Student: The target is bacterial thioredoxin: MTDTQQIITLNQDNFDSTISQGVTLVDFYADWCGPCRMLTPVLEEIVKVMAGKLRVGKVDIDANQKIAGTFSVTSVPTMILFKDGKEVNRLVGLRDLDGLKQFVSTVI

The starting binder is a nanobody: QVQLVESGGGLVQPGGSLRLSCAASGITISDSVMGWYRQAPGKQRELVARSSSDDITYYADSVKGRFTISRDNDKSTVYLQMNSLKPEDTAVYYCNIWEDRYGYGFFRMSWGQGTQVTVSS

Here is the predicted structure of the unmutated complex.
């Protein structure tokens, strides 16, 4: 049973392949981060609204320190927008759905 | 601007103890997430211990039962008590803070300069 409208849990095994083609929004978060938890329902909604146009993943910065270091993530939440494997924009901090739609619309 | 100053590092024999201190200035730490990382030569920096604002603590498996993180909010200081030290604990130890940017919806990270811990006979 596969749900194409899910946020993908990313780690060193699947990060590169997940961002390699198309447009992927990656949420860098931590379990202790309240704003990060508040962002989750917004991300769940944008997955549904943008199905077929946008893949959404999340990276736990404590469990994936190498990935977080590679992209110089020094704030949580940080959302990085990738197009065909290349970072094209980033956004720091909690946003509502309209704000996140505006952010991803610059690429899709 | 938050500034972090570590102290308490040094040379110790295996089985010994050290207590690291990290004094934070420019902030009240009660709402911050504070932690200790270490970096051995040729290795990546790794999280050792963390104290969150809601009093939840985290310890790396390699240090559980031997290390204890604590904080003194009145002195804006976080501590790492290191007992039963092993040669594998040899590293530069860094204090780290995730500052709650209240009203902006994010935490921002700052690092100290590090303090050397060397465990050898």
């Amino acid at each position: 049973m596969t749900d194409t409208q899910q946020i993908i849990t990313l780690n060193q095994d699947n990060f590169d392949s997940t961002i390699s083609q198309g447009v992927t929004l990656v949420d860098f978060y931590a379990d202790w981060c309240g704003p990060c938890r508040m962002l989750t329902p917004v991300l769940e909604e944008i997955v549904k609204v943008m199905a077929g146009k946008l893949r959404v993943g999340k990276v736990d910065i404590d469990a994936n320190q190498k990935i977080a270091g590679t992209f110089s993530v020094t704030s949580v939440p940080t959302m990085i927008l990738f197009k065909d494997g290349k970072e094209v924009n980033r956004l720091v901090g909690l946003r509502d759905l309209d704000g996140l739609k505006q952010f991803v619309s610059t690429v899709i | 601007q938050v500034q972090l100053v570590e102290s308490g590092g040094g040379l110790v024999q295996p089985g010994g103890s050290l207590r690291l201190s990290c004094a934070a200035s420019g902030i009240t730490i009660s709402d911050s997430v504070m932690g200790w990382y270490r970096q051995a030569p040729g290795k990546q920096r790794e999280l050792v211990a963390r104290s969150s604002s809601d009093d939840i603590t985290y310890y790396a498996d390699s240090v559980k039962g031997r290390f204890t993180i604590s904080r003194d909010n009145d002195k804006s200081t976080v501590y790492l008590q290191m007992n039963s030290l092993k040669p594998e604990d040899t590293a530069v130890y860094y204090c780290n803070i995730w500052e709650d940017r209240y009203g902006y919806g994010f935490f921002r990270m700052s690092w100290g300069q590090g303090t050397q811990v060397t465990v050898s006979s």

How does it sit?

Tutor: Structures and outcomes here are all computed, not measured, and numbering is sequential along each chain. The nanobody's CDR3 loop provides most contacts. Its Trp98 lies against the target's Trp32, Ile61 and Thr74 to Val76, while its Gly105, Phe107 and Met109 form backbone hydrogen bonds with target Leu94, Val76 and Thr74, respectively. In CDR2, Arg50 makes a salt bridge with target Asp62.

Student: What does the first round, Arg50Ser + Ser52Ala + Phe106Pro + Phe107Tyr, do?

Tutor: Arg50 touches target Trp32 besides bridging to Asp62, and Ser52 grazes Trp32. Phe106 covers target Val92 and Gly93, and Phe107 meets Trp32, Cys33 and Pro35. The modelled interface deteriorates sharply, leaving no reliable placement. Losing the salt bridge or constraining the loop with proline could each contribute.

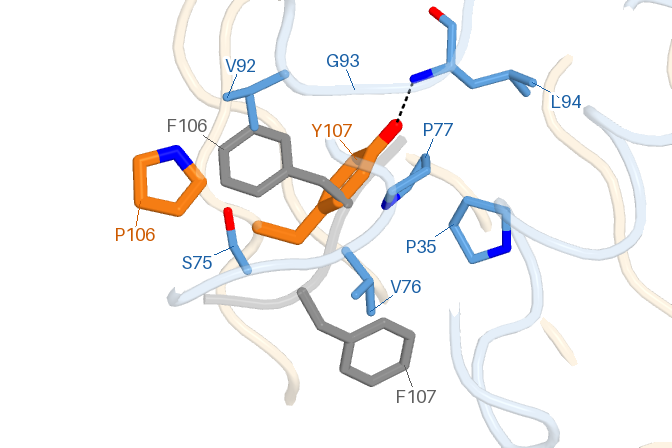
Phe107Tyr and Phe106Pro near target Pro35, Val76 and Val92, with old side chains gray, new ones orange and target residues blue. Here and below, any dashes link polar atoms that lie close in one sampled model; the text goes by what most predictions agree on, which may be fewer bonds.

Student: And Arg50Tyr alone?

Tutor: Replacing the charged partner of target Asp62 is predicted to be damaging. Tyrosine still touches Trp32, and the binder's Tyr37 gains a hydrogen bond to Asp62, but apparently neither makes up for the salt bridge.

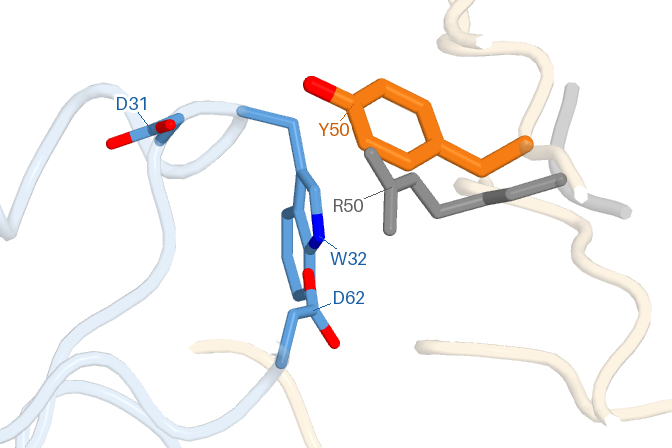
Arg50Tyr beside target Trp32 and Asp62.

Student: What about Trp98Ile?

Tutor: Trp98 spans the target from Trp32 and Ile61 to Val76. With isoleucine, the modelled interface deteriorates severely and no dependable pose emerges. A small branched side chain probably cannot cover the same surface as a broad indole ring.

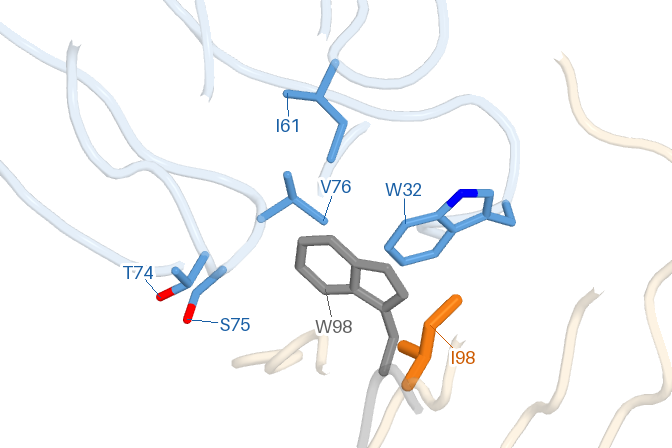
Trp98Ile among target Trp32, Ile61 and Val76.

Student: How does Arg50Tyr + Phe106Tyr + Phe107Leu + Met109Asn fare?

Tutor: These alter the Asp62 salt bridge, the rings against target Val92 and Trp32, and the methionine on Thr74. The set is predicted to be highly damaging, with no credible docking. Arg50Tyr alone is milder, suggesting that the CDR3 changes add harm.

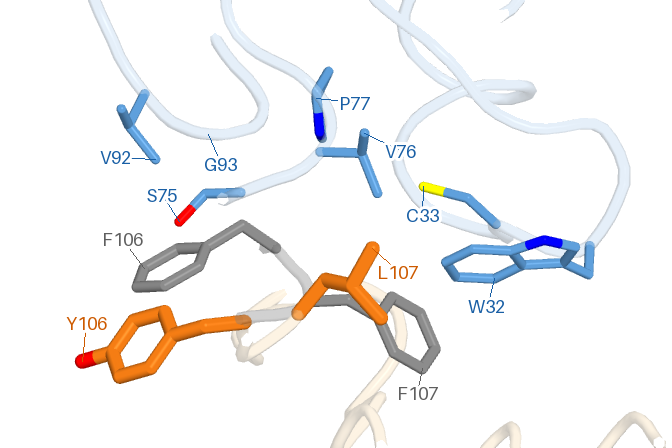
Phe107Leu and Phe106Tyr, laid onto the earlier pose, near target Trp32, Val76 and Val92.

Student: Next is Val33Pro + Trp98Lys + Phe107Asp + Met109Phe.

Tutor: The binder's Val33, Trp98 and Phe107 all touch target Trp32, and Met109 rests on Thr74. The modelled interface deteriorates drastically, and the binder's position becomes uncertain. Burying charges where aromatic rings meet a largely nonpolar surface is a plausible cause.

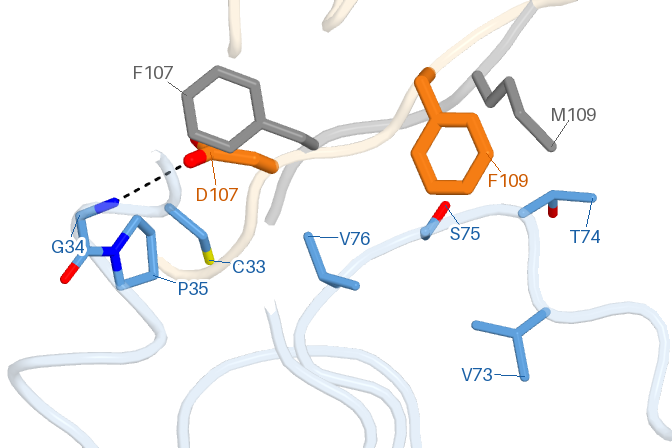
Phe107Asp and Met109Phe near target Cys33, Pro35 and Thr74.

Student: What happens with Arg101Tyr + Met109Glu?

Tutor: Arg101 has no persistent target contact, while Met109 lies against Thr74 and bonds to its backbone. The modelled interface improves, making this the incumbent. Glu109 keeps both interactions and Tyr101 gains none, so the contacts explain neither the benefit nor which change supplies it.

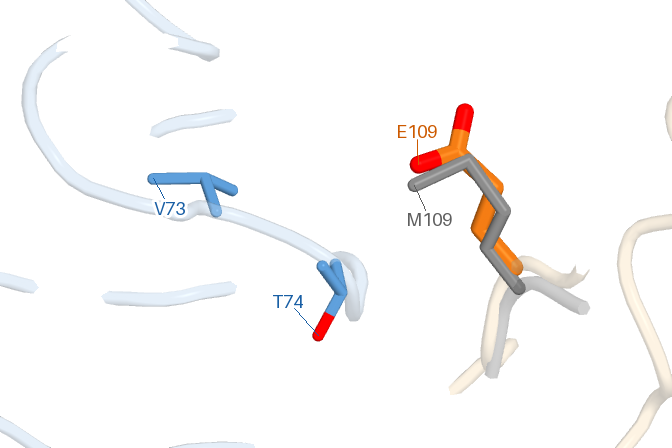
Met109Glu beside target Val73 and Thr74.

Student: From there, Val33Ile + Gly105Arg + Phe106Leu + Phe107Val?

Tutor: Val33 touches target Trp32, Gly105 bonds to Leu94, and the phenylalanines cover Val92 and the Trp32 region. This is predicted to be very damaging. The pose shifts, and the backbone bonds to target Leu94, Val76 and Thr74 each pass to the preceding binder residue. Leu106 now occupies Phe107's place, perhaps filling it less well.

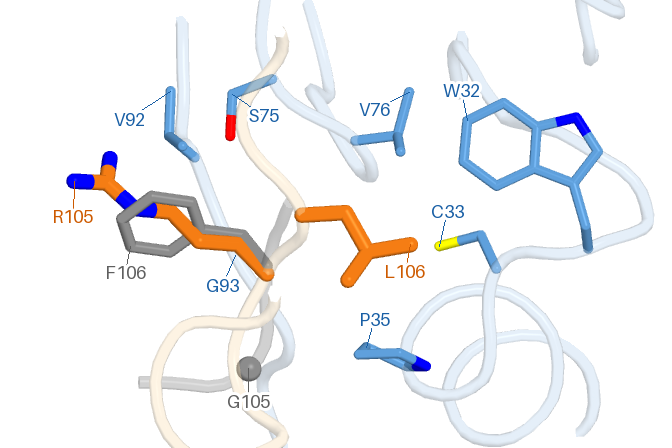
Phe106Leu and Gly105Arg near target Trp32, Val76 and Val92.

Student: And Phe106Gln + Arg108Asp?

Tutor: Phe106 lies over target Val92 and Gly93, whereas Arg108 only brushes Thr74 and Ser75. The modelled interface deteriorates. Gln106 retains Val92 but not Gly93, and Asp108 hydrogen-bonds to Ser75. That bond may not repay the loss of a flat nonpolar ring.

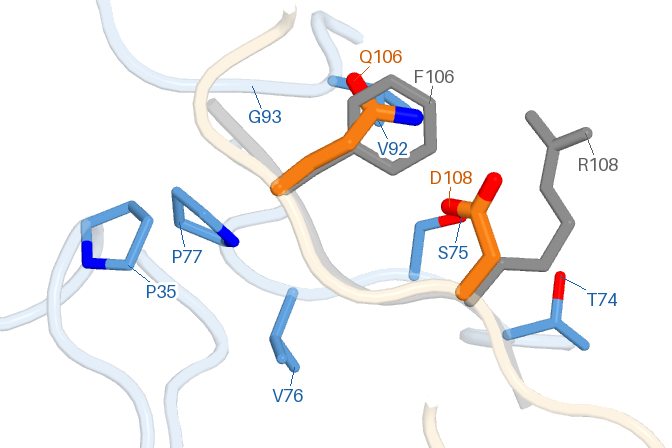
Phe106Gln and Arg108Asp near target Ser75, Val92 and Gly93.

Student: How about Trp98Phe + Gly105Asn + Phe106Trp + Phe107Leu?

Tutor: These positions cover the target's Trp32, Val76 and Val92 and bond to Leu94. The combination is predicted to be severely damaging. In a different pose, Phe98 reaches only Trp32, Trp106 moves onto much of Trp98's former surface, and Leu107 has no stable contact. The rings do not seem freely interchangeable.

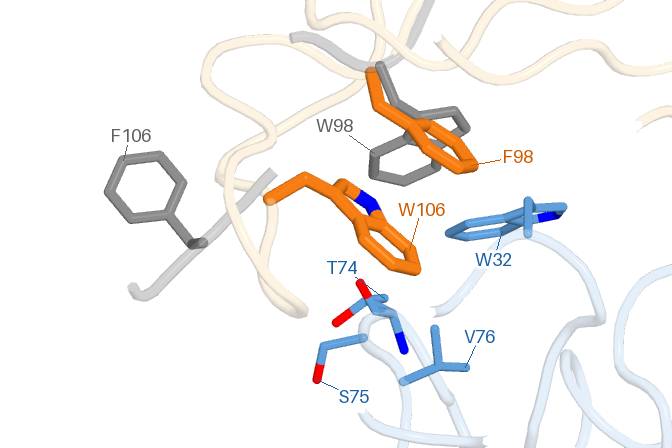
Phe106Trp and Trp98Phe near target Trp32 and Thr74 to Val76, with the old binder laid onto the new pose.

Student: What follows from Phe106Glu + Arg108Lys?

Tutor: Again, the old residues cover target Val92 and Gly93 and skim Thr74 and Ser75. Here the modelled interface deteriorates greatly. Glu106 touches Val92 and hydrogen-bonds to Ser75, while Lys108 remains peripheral. A charge beside nonpolar Val92 is the likelier culprit, though it is not isolated.

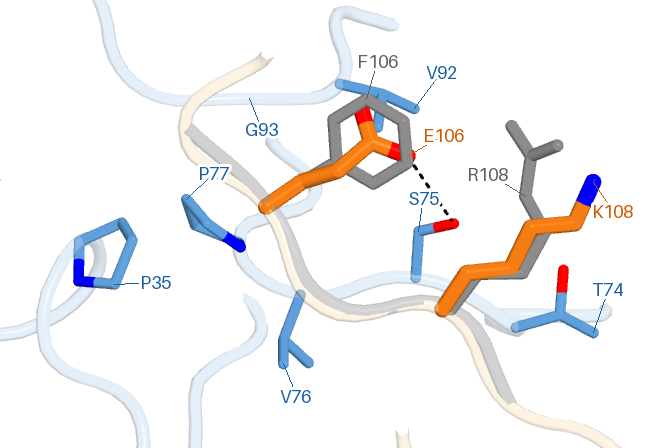
Phe106Glu and Arg108Lys near target Ser75, Val92 and Gly93.

Student: What does Ser52Ile do?

Tutor: In the incumbent, this CDR2 serine makes no lasting target contact. The change is predicted to be advantageous and is carried forward. Ile52 reaches target Trp32, probably burying more of its ring than a short polar serine can.

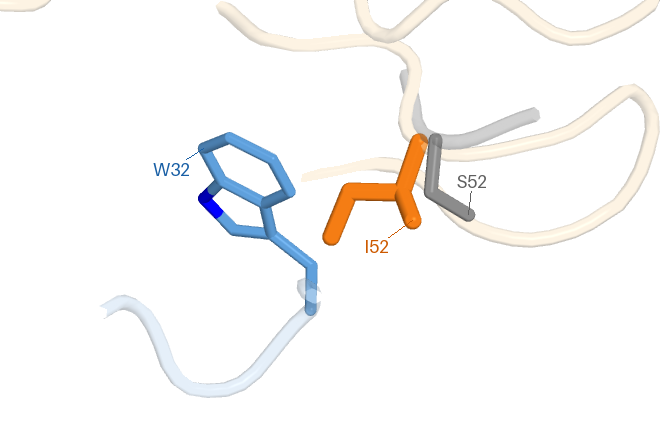
Ser52Ile beside target Trp32.

Student: And Gly105Leu on that design?

Tutor: Gly105 holds target Leu94 through a backbone bond. With leucine, the modelled interface deteriorates. The bond survives and the new side chain touches Pro35 and Leu94, but the binder's Phe107 loses Pro35. Added contacts evidently do not guarantee a better fit.

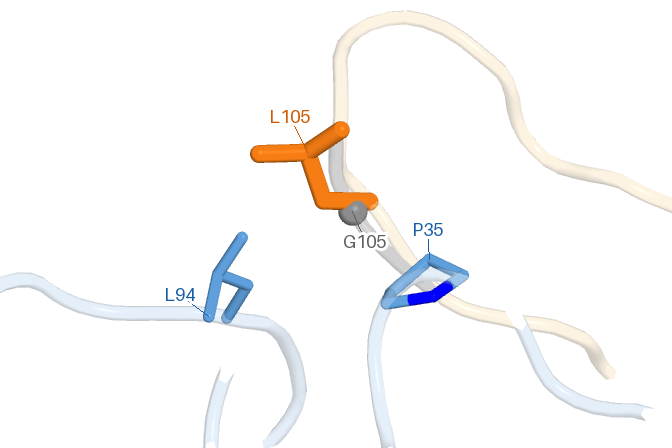
Gly105Leu near target Pro35 and Leu94.

Student: What about Tyr101Leu + Arg108Leu?

Tutor: Tyr101 has no consistent target partner, and Arg108 grazes Thr74 and Ser75. The pair is predicted to be damaging. The leucines show the same contact pattern, so the cause is unclear.

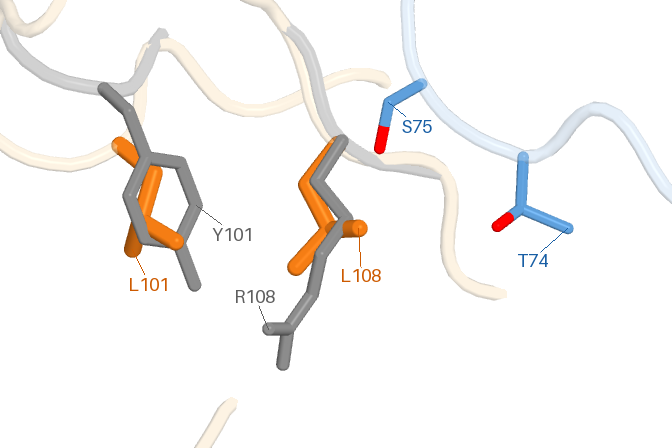
Arg108Leu and Tyr101Leu, with target Thr74 and Ser75.

Student: Then Val33Pro + Arg50Ser + Phe106Tyr + Arg108Ser?

Tutor: The old residues meet target Trp32, Asp62, Val92 and, lightly, Ser75, respectively. The modelled interface deteriorates steeply, with no trustworthy arrangement. Losing the salt bridge again probably matters, but the blame cannot be divided.

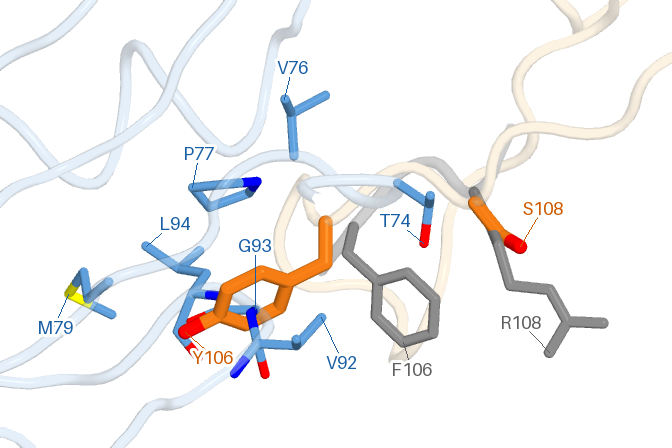
Phe106Tyr and Arg108Ser, laid onto the earlier pose, near target Thr74, Val92 and Gly93.

Student: How does Trp98Met fare?

Tutor: Trp98 still covers target Trp32, Ile61 and Thr74 to Val76. Methionine is predicted to be extremely damaging and yields no convincing pose. As with isoleucine, being nonpolar seems insufficient without tryptophan's size and shape.

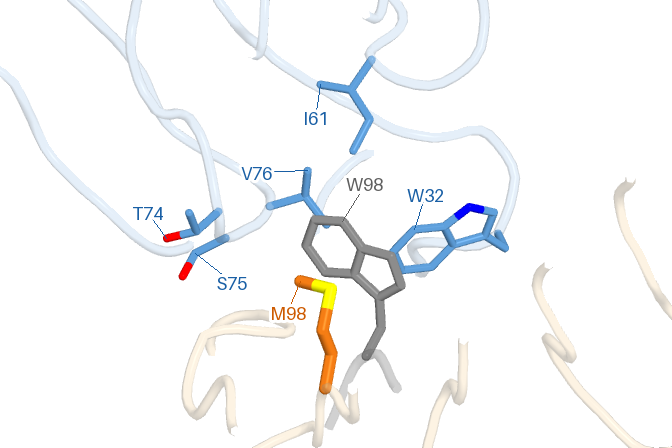
Trp98Met among target Trp32, Ile61 and Val76.

Student: And Asp100Asn + Gly103Glu + Gly105Phe + Arg108Leu?

Tutor: Asp100 and Gly103 lack regular target contacts, Gly105 bonds to Leu94, and Arg108 skims Thr74 and Ser75. The modelled interface improves, giving a new incumbent. Phe105 keeps the backbone bond and lies against target Pro35 and Leu94, while Phe106 loses Gly93 and Phe107 loses Pro35. The other changes add no contacts. A ring may suit this spot better than leucine, but leucine makes similar contacts, and the other changes could be responsible.

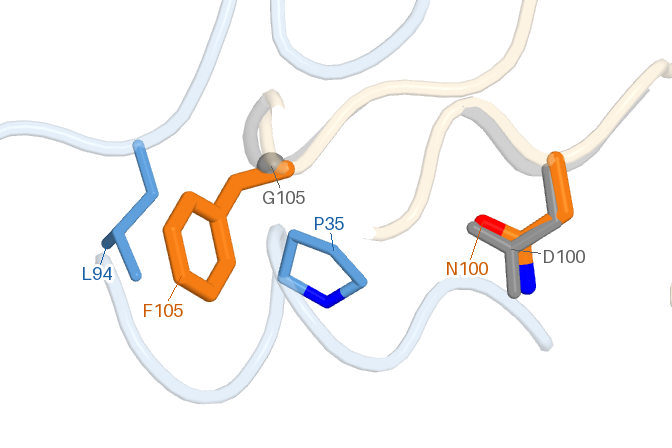
Gly105Phe and Asp100Asn, with target Pro35 and Leu94.

Student: Which design is best overall?

Tutor: That last one, whose modelled interface is confidently placed and greatly improved over the start. It carries Ser52Ile + Asp100Asn + Arg101Tyr + Gly103Glu + Gly105Phe + Arg108Leu + Met109Glu: QVQLVESGGGLVQPGGSLRLSCAASGITISDSVMGWYRQAPGKQRELVARSISDDITYYADSVKGRFTISRDNDKSTVYLQMNSLKPEDTAVYYCNIWENYYEYFFFLESWGQGTQVTVSS

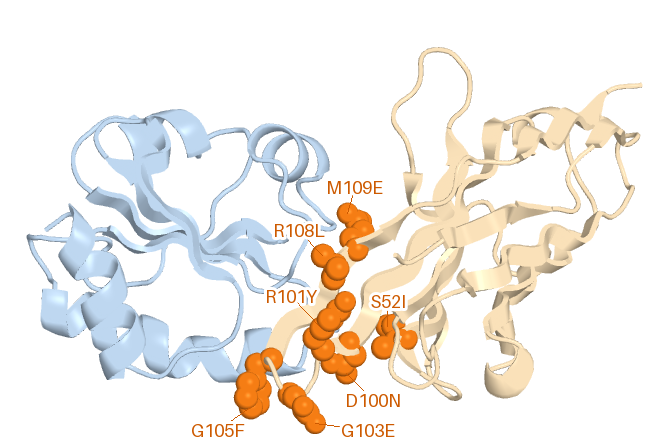
The final complex, with the target pale blue, the binder pale orange and side chains differing from the start as orange spheres.

Student: So what does this target want from a binder?

Tutor: The predictions favor nonpolar cover around target Trp32, supplied by the binder's Val33, Ile52, Trp98 and Phe107. Tryptophan at 98 and isoleucine at 52 have the most direct support, along with arginine at 50 opposite target Asp62. They also favor a CDR3 whose positions 105, 107 and 109 form backbone bonds with target Leu94, Val76 and Thr74. Phenylalanine fits at 105 and glutamate at 109, at least alongside their companion changes. Phenylalanines at 106, against target Val92, and at 107 look worth keeping, although neither is changed alone. The things to avoid are shrinking Trp98, removing the salt bridge, putting charges in place of the aromatic rings, and shifting the loop's backbone pairing.